Q: How can a nanobody grip a site that mixes greasy side chains, exposed strand backbone and a flexible-looking, charged tail? The target is a Tox-PAAR-like domain-containing protein from Alphaproteobacteria, possibly just one domain of it.

Target: MSHSAARYTDKNNAIVCLSPDVCLTPRGSKDVAVPYMILSKLEASERTVKNVSFGGDEAFTMNSRTSTVTGNEAGTSGGVQSGVNTGWCRPQSNKTSFFVNGHQVIQDNCLHEMNCSGPDGSSNTLGKLMFVDTDGRGRDG

Starting nanobody: QVQLVESGGGLVQAGGSLRLSCAASGSLLDINSMGWYRQAPGKQRELVAAIFPGGIIAYADSVKGRFTLSRDNAKNTVYLQMNSLKPEDTAVYYCNVFQGVQYWGQGTQVTVSS

A model of the two together, with the target as the first chain:
Amino acid sequence: MSHSAARYTDKNNAIVCLSPDVCLTPRGSKDVAVPYMILSKLEASERTVKNVSFGGDEAFTMNSRTSTVTGNEAGTSGGVQSGVNTGWCRPQSNKTSFFVNGHQVIQDNCLHEMNCSGPDGSSNTLGKLMFVDTDGRGRDG
Amino acid sequence: QVQLVESGGGLVQAGGSLRLSCAASGSLLDINSMGWYRQAPGKQRELVAAIFPGGIIAYADSVKGRFTLSRDNAKNTVYLQMNSLKPEDTAVYYCNVFQGVQYWGQGTQVTVSS
Repeated sequence: MSHSAARYTDKNNAIVCLSPDVCLTPRGSKDVAVPYMILSKLEASERTVKNVSFGGDEAFTMNSRTSTVTGNEAGTSGGVQSGVNTGWCRPQSNKTSFFVNGHQVIQDNCLHEMNCSGPDGSSNTLGKLMFVDTDGRGRDG
Repeated sequence: QVQLVESGGGLVQAGGSLRLSCAASGSLLDINSMGWYRQAPGKQRELVAAIFPGGIIAYADSVKGRFTLSRDNAKNTVYLQMNSLKPEDTAVYYCNVFQGVQYWGQGTQVTVSS
């Protein structure tokens, strides 16, 4: 098993937008273009590689997808380019020479298409993989 | 329409700690995200930490494990606890609130001496 730049579907990895996701949002009788900050957690991945893992989490590779984003739920009239909200994410189609056990890995800083109309559908904004956490230790009250 | 008040910056020795705070006021309806960016001389502004909908906090790799972002929803305030500070953390830190558009604070200087 290799510990190269490959990313895995653990809870601490997400695709985080670099530019806001602009979605049409109902405001009265009109739709208004509203930008949203979005992310997509890798634990919601499809097409992962089961026989390449780290710590029990499957590899997220150039063929992998996430099925939803969080943050643009109010944009119910859809992304200005993709026509959807809460859509799919995928690695941007780049050629790379990095493979682990025959699977093309995602390098650091690889751009990702976000809020897409399907697993290979129209994209609405760009993001990249980042580490994330959930603040379960907020103030008690 | 949204005003941001930043505080907590300053000069500190390496290994020390600082706590930044950013209070948002004004027309606060549906805040999408709040957090901190930083910019060192000669470098581009970079995300340090931000809280997204659903209570998910993203951290830059360079600060993971050392910085902790928290939010007080009653005060619309975010705090950045910065521990184990290093000289490379020296930068102007900007509060950022996203509510339909981005709002930025004026920035607070953090200087970490070796």

A: It has to cover the nonpolar patches without stranding polar groups. Every structure and outcome here is a prediction, with no affinity measured. Numbering runs sequentially along each chain, without an antibody scheme, and changes are always in the binder.

Q: What do F52Y, G55L, I56V and Y59D do together?

A: All lie in CDR2. F52 rests on target V16, M37, I38 and L39, and I56 on target L39, K41 and V132. G55 and Y59 form backbone hydrogen bonds with target D135 and F131, respectively. The variant is predicted to weaken binding. No reliable pose emerges, though an acid near the target's aspartates could be unwelcome.

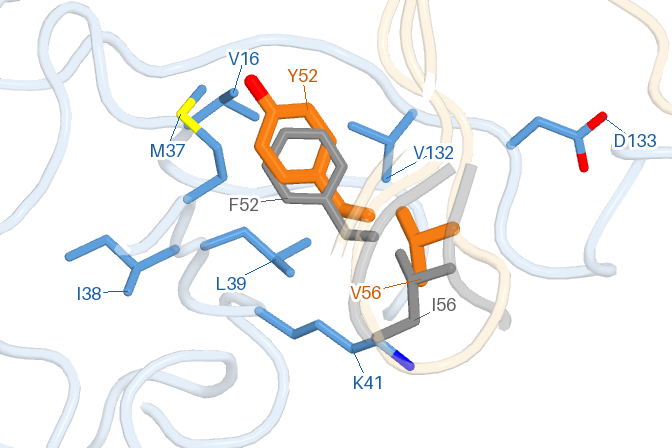
F52Y and I56V near target M37, L39 and V132, with old side chains gray, new ones orange and target residues blue. These views use one predicted model apiece and draw its polar contacts as dashes; the text counts only contacts that most of the models share.

Q: And F52M, G55Y, Y59E and G100I?

A: Three of the same CDR2 positions change, plus G100 in CDR3, which grazes target V34 and P35. Binding is predicted to weaken, so the starting design stays. The placement is uncertain, but losing the ring at 52 or crowding the backbone at 55 might contribute.

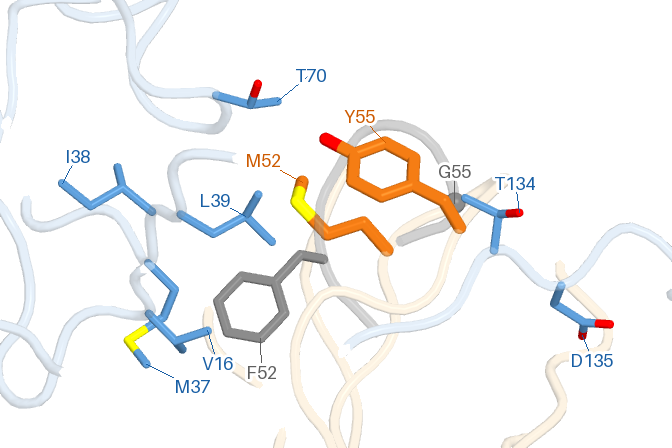
F52M and G55Y laid onto the earlier pose, near target M37, L39 and D135.

Q: What about L29S, S33A, F52W and P53S?

A: In CDR1, L29 has no lasting contact and S33 touches target M37. F52 covers the nonpolar patch, and P53 meets target G71. These changes are predicted to strengthen binding greatly, giving the best design so far. W52 keeps the patch and adds a hydrogen bond to the target's M37 backbone, while binder A33, L47 and A50 touch that methionine. S29 and S53 make no lasting contact. Tryptophan's broad ring and NH donor plausibly help, though no change is isolated.

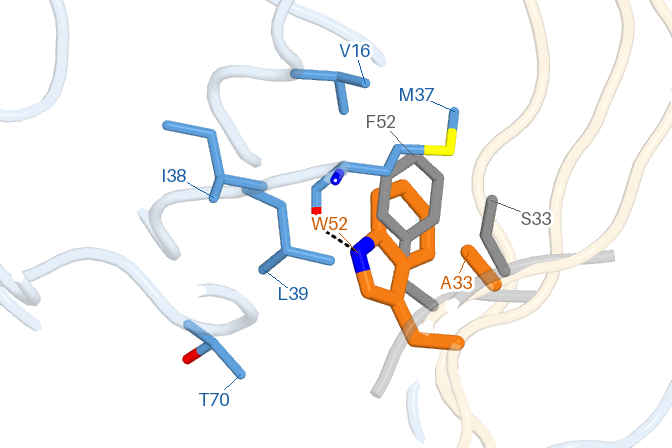
F52W and S33A beside target V16, M37, I38 and L39.

Q: How does that design take A50F, G55H, Y59F and G100K?

A: A50 touches target M37, and Y59 bonds to the target's F131 backbone. G55 brushes target D133 and D135, and G100 target R27, V34 and P35. The prediction is much weaker binding, with no dependable pose. Large side chains may not fit where alanine and glycine sat.

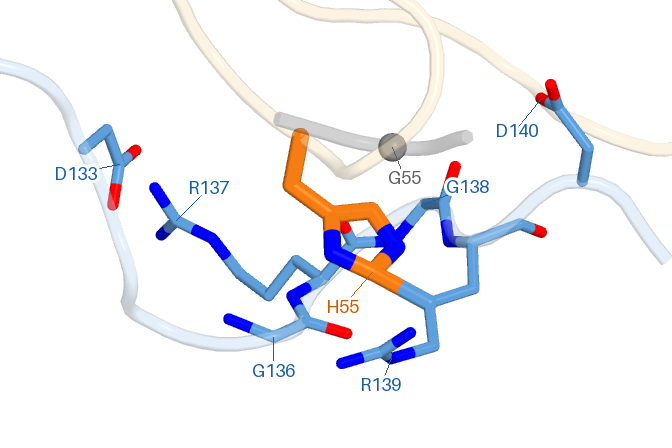
G55H near target D133 and R137 to D140.

Q: Suppose it receives M34R, W52F, F98H and V101G?

A: M34 in CDR1 has no stable contact, and W52 holds the patch and its hydrogen bond. In CDR3, F98 lies against target P20, P35, Y36 and M37, while V101 skims target P35. The set is predicted to strengthen binding and becomes the best design so far. The contacts do not explain why. F52 loses target V16 and the hydrogen bond, H98 keeps only target P35 and M37, and R34 finds no partner. Binder N32 gains packing against target M37 and A58 against target V16, but L47 and A50 let go of the methionine.

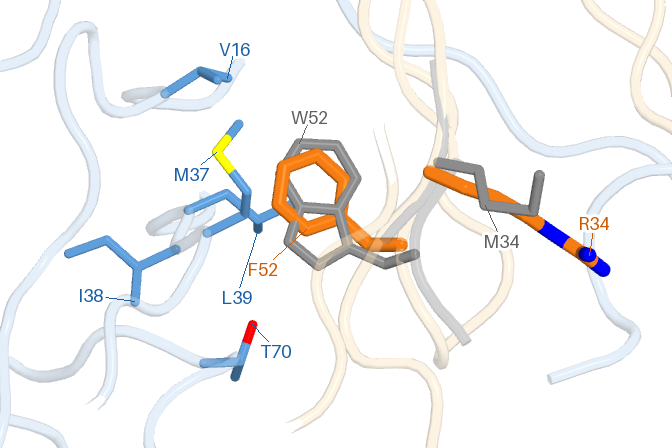
W52F and M34R, with target V16, M37, I38 and L39.

Q: What follows from N32H, I51Q, I57H and A58M?

A: N32 in CDR1 nestles against target Y36 and M37 and hydrogen-bonds to the backbone of target M37 and G71. In CDR2, I51 grazes target G138, I57 pairs backbones with target D133, and A58 touches target V16. Predicted binding weakens sharply, and no trustworthy pose remains. Histidine may be unable to reproduce the bonds of asparagine's compact amide.

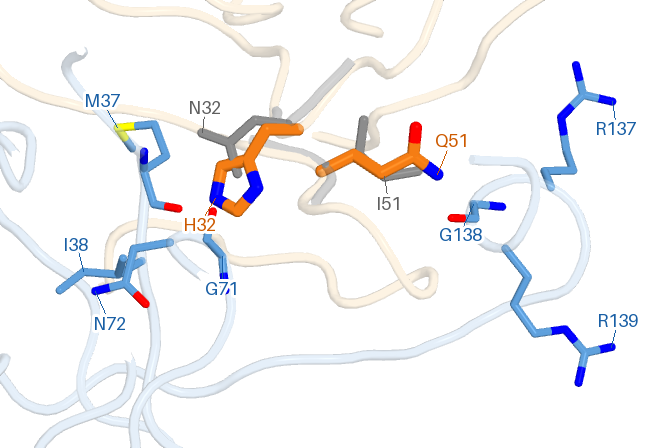
N32H and I51Q laid onto the earlier pose, near target M37, G71 and G138.

Q: And I51L, S53G, G55L and G101T?

A: S53 has no lasting partner. The others make glancing contacts: I51 with target G138, G55 with target D133 and D135, and G101 with target V34 and P35. This combination is predicted to weaken binding greatly. L55 reaches target R139, binder F52 regains target V16 as A58 loses it, and framework R71 meets target G138. L51, G53 and T101 hold nothing steadily. Leucine may distort a turn suited to glycine, despite its new contact.

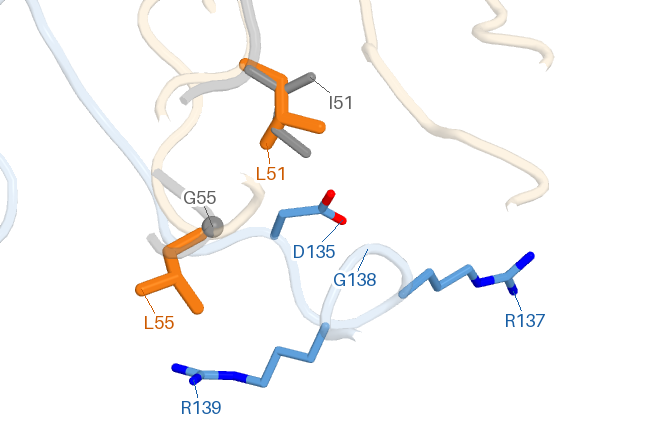
G55L and I51L beside target D135 and R137 to R139.

Q: What happens with N32F, I57T, H98I and G101T?

A: N32 and I57 supply hydrogen bonds to the target's backbone, H98 lies on target P35 and M37, and G101 sits lightly nearby. Much weaker binding is predicted, without a credible pose. Phenylalanine cannot make the amide's hydrogen bonds, which is one possible cause.

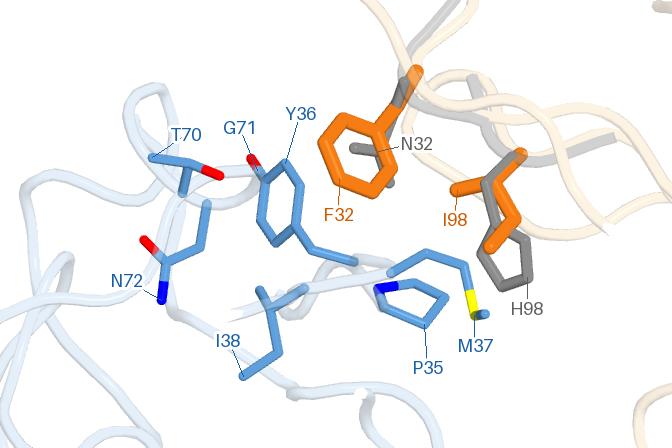
N32F and H98I laid onto the earlier pose, near target P35, M37 and G71.

Q: What about I51L, G55A, Y59R and G100A?

A: Each old residue makes only light contact: I51 with target G138, G55 with target D133 and D135, Y59 with target M130 and F131, and G100 with target R27 and V34. The variant is predicted to weaken binding substantially and has no settled pose. Glycine allows backbone angles that even alanine resists, so either glycine could matter.

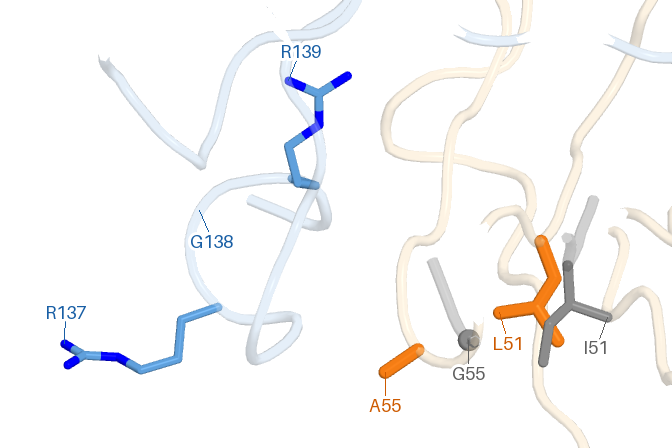
G55A and I51L near target R137, G138 and R139.

Q: How do S29P, S53P, H98F and G101A fare?

A: Neither serine has a steady partner, H98 touches target P35 and M37, and G101 brushes target V34 and P35. Binding is predicted to weaken markedly. F98 recovers target P20, A101 skims target P35, and neither proline engages. These contacts leave the loss unexplained, although prolines could restrict the loops.

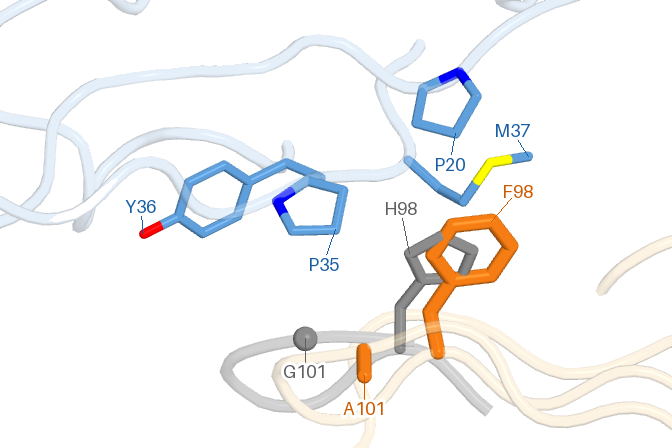
H98F and G101A beside target P20, P35, Y36 and M37.

Q: And I51A, S53A, I56V and G101T?

A: I56 is the substantial contact, against target L39, K41 and V132. I51 and G101 only graze the target, and S53 has no stable partner. The predicted effect is a large weakening of binding. The pose shifts, V56 loses target K41, and A51 loses its light contact, though binder F52 gains target V16. Shorter side chains may support CDR2 less well.

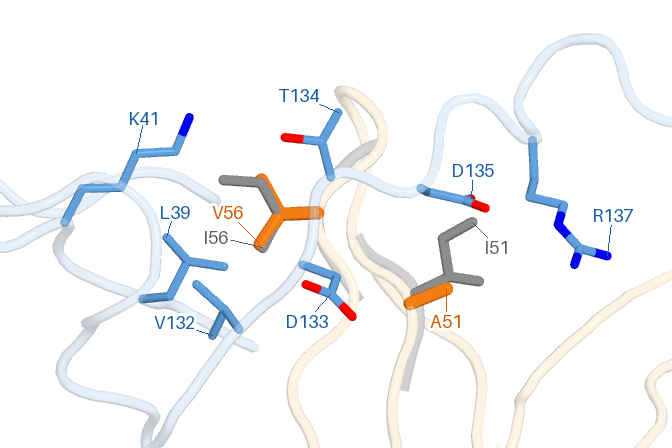
I56V and I51A near target L39, K41, V132 and D135.

Q: What do F52N, I56L, Y59V and G101D bring?

A: F52 covers target M37, I38 and L39, beside the patch under I56. Y59 brushes target M130 and F131, and G101 target V34 and P35. Together the changes are predicted to weaken binding greatly, and the placement is unreliable. A small polar asparagine probably covers the greasy surface poorly.

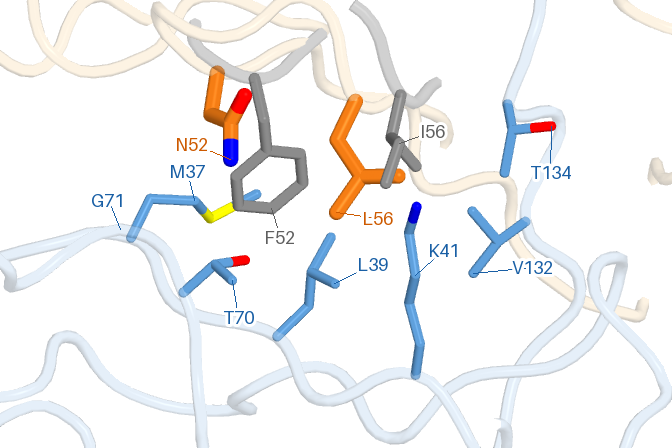
I56L and F52N near target M37, L39, K41 and V132.

Q: What about N32R, I57M, A58Y and G100H?

A: N32 bonds to the backbone of target M37 and G71, and I57 to that of target D133. A58 touches target V16, and G100 skims target R27 and V34. Predicted binding becomes far weaker, with no convincing pose. Crowding is plausible, since three small residues grow considerably.

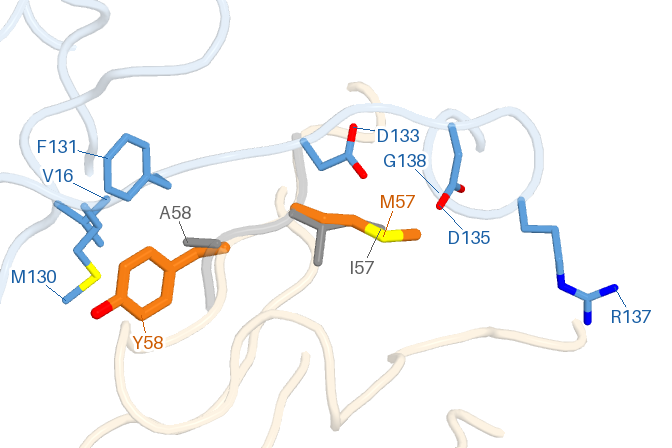
A58Y and I57M laid onto the earlier pose, near target V16, F131 and D133.

Q: And L28I, F52W, G54N and Y59R?

A: L28 in CDR1 and G54 in CDR2 lack steady contacts. F52 lies on target M37, I38 and L39, and Y59 brushes target M130 and F131. This variant is predicted to strengthen binding and is now the best design so far.

W52 regains target V16 and the bond to the target's M37 backbone, and R59 forms a salt bridge with target D133. I28 meets target G141, while N54 grazes target T70, G138 and R139. Binder R34 now forms a salt bridge with target D140, S53 pairs backbones with the same aspartate, and I51 touches target D135. Binder A58 loses target V16, and K64 loses target F131. Engaging the acidic tail is a likely benefit, but Y59R also appeared in a losing variant, so its value may depend on its neighbors.

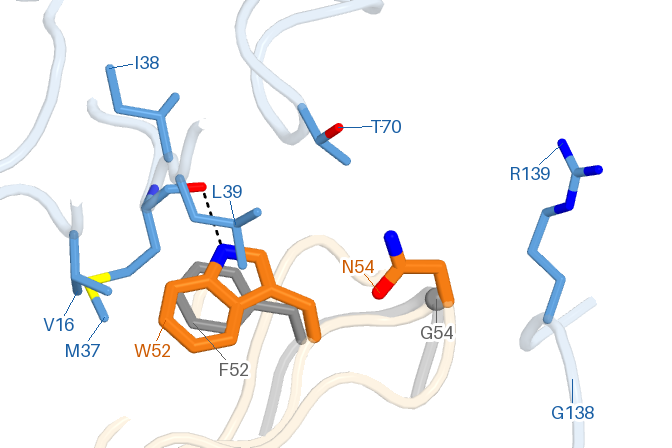
F52W and G54N with target V16, M37, L39, T70 and R139.

Q: How does that design respond to I28Y, I51Y, S53R and N54Y?

A: All four old residues meet the target's tail: I28 at G141, I51 at D135, S53 at D140 and N54, lightly, at G138 and R139. A steep weakening of binding is predicted, with no reliable pose. So much added bulk may leave the tail no room.

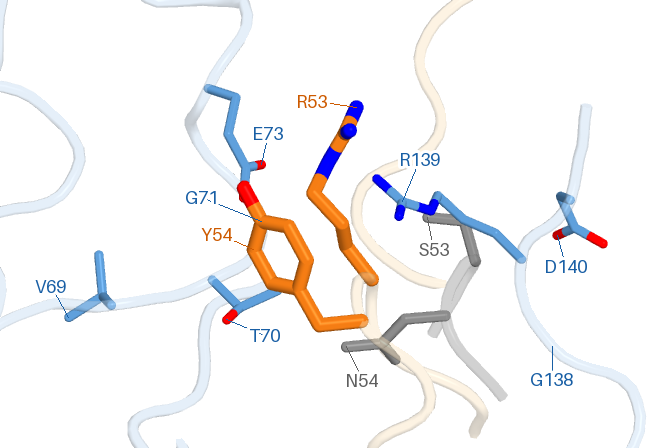
N54Y and S53R laid onto the earlier pose, near target T70, R139 and D140.

Q: And I28T, N54H, G55S and I56S?

A: I28 and N54 touch the tail, G55 hydrogen-bonds through its backbone to target T134 and D135, and I56 covers target L39, K41 and V132. These changes are predicted to weaken binding greatly, leaving the pose uncertain. Serines could both strain the turn and uncover the nonpolar patch.

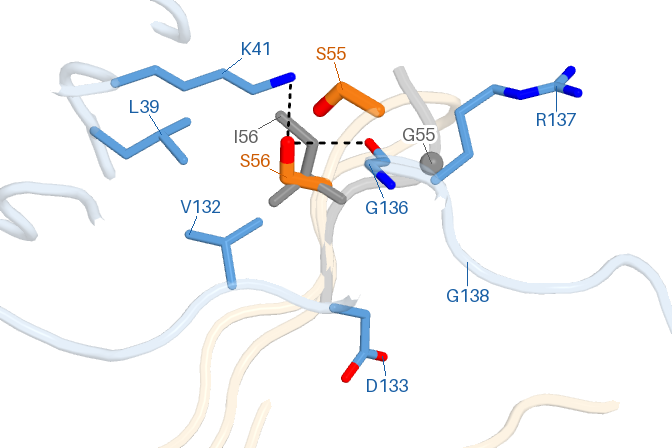
I56S and G55S near target L39, K41, V132 and D133.

Q: Which design is best overall?

A: The one made by adding L28I, F52W, G54N and Y59R. It also carries L29S, S33A, M34R, P53S, F98H and V101G. Its interface is confidently modelled, and its predicted binding is far stronger than the starting design's.

Final nanobody: QVQLVESGGGLVQAGGSLRLSCAASGSISDINARGWYRQAPGKQRELVAAIWSNGIIARADSVKGRFTLSRDNAKNTVYLQMNSLKPEDTAVYYCNVHQGGQYWGQGTQVTVSS

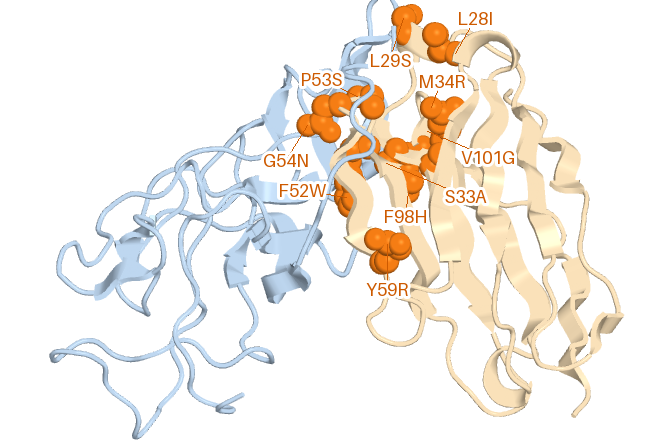
The final complex, with the target pale blue, the binder pale orange and side chains that differ from the start as orange spheres.

Q: What does this target want from a binder?

A: The predictions favor tryptophan or phenylalanine at binder position 52, over target M37, I38 and L39, with isoleucine at 56 covering target L39, K41 and V132. Around target M37 they favor N32 for backbone hydrogen bonds, a small residue at 33 and a ring at 98. Binder S53, G55 and I57 pair with the tail's backbone, and arginines meet its acids: binder R59 with target D133, R34 with target D140, and framework R71 with target D135 and D140.

They disfavor replacing binder N32, G55, I56 or G100, putting acids at 59, and crowding CDR2 with bulky side chains. Because changes always came in groups, each preference remains an inference.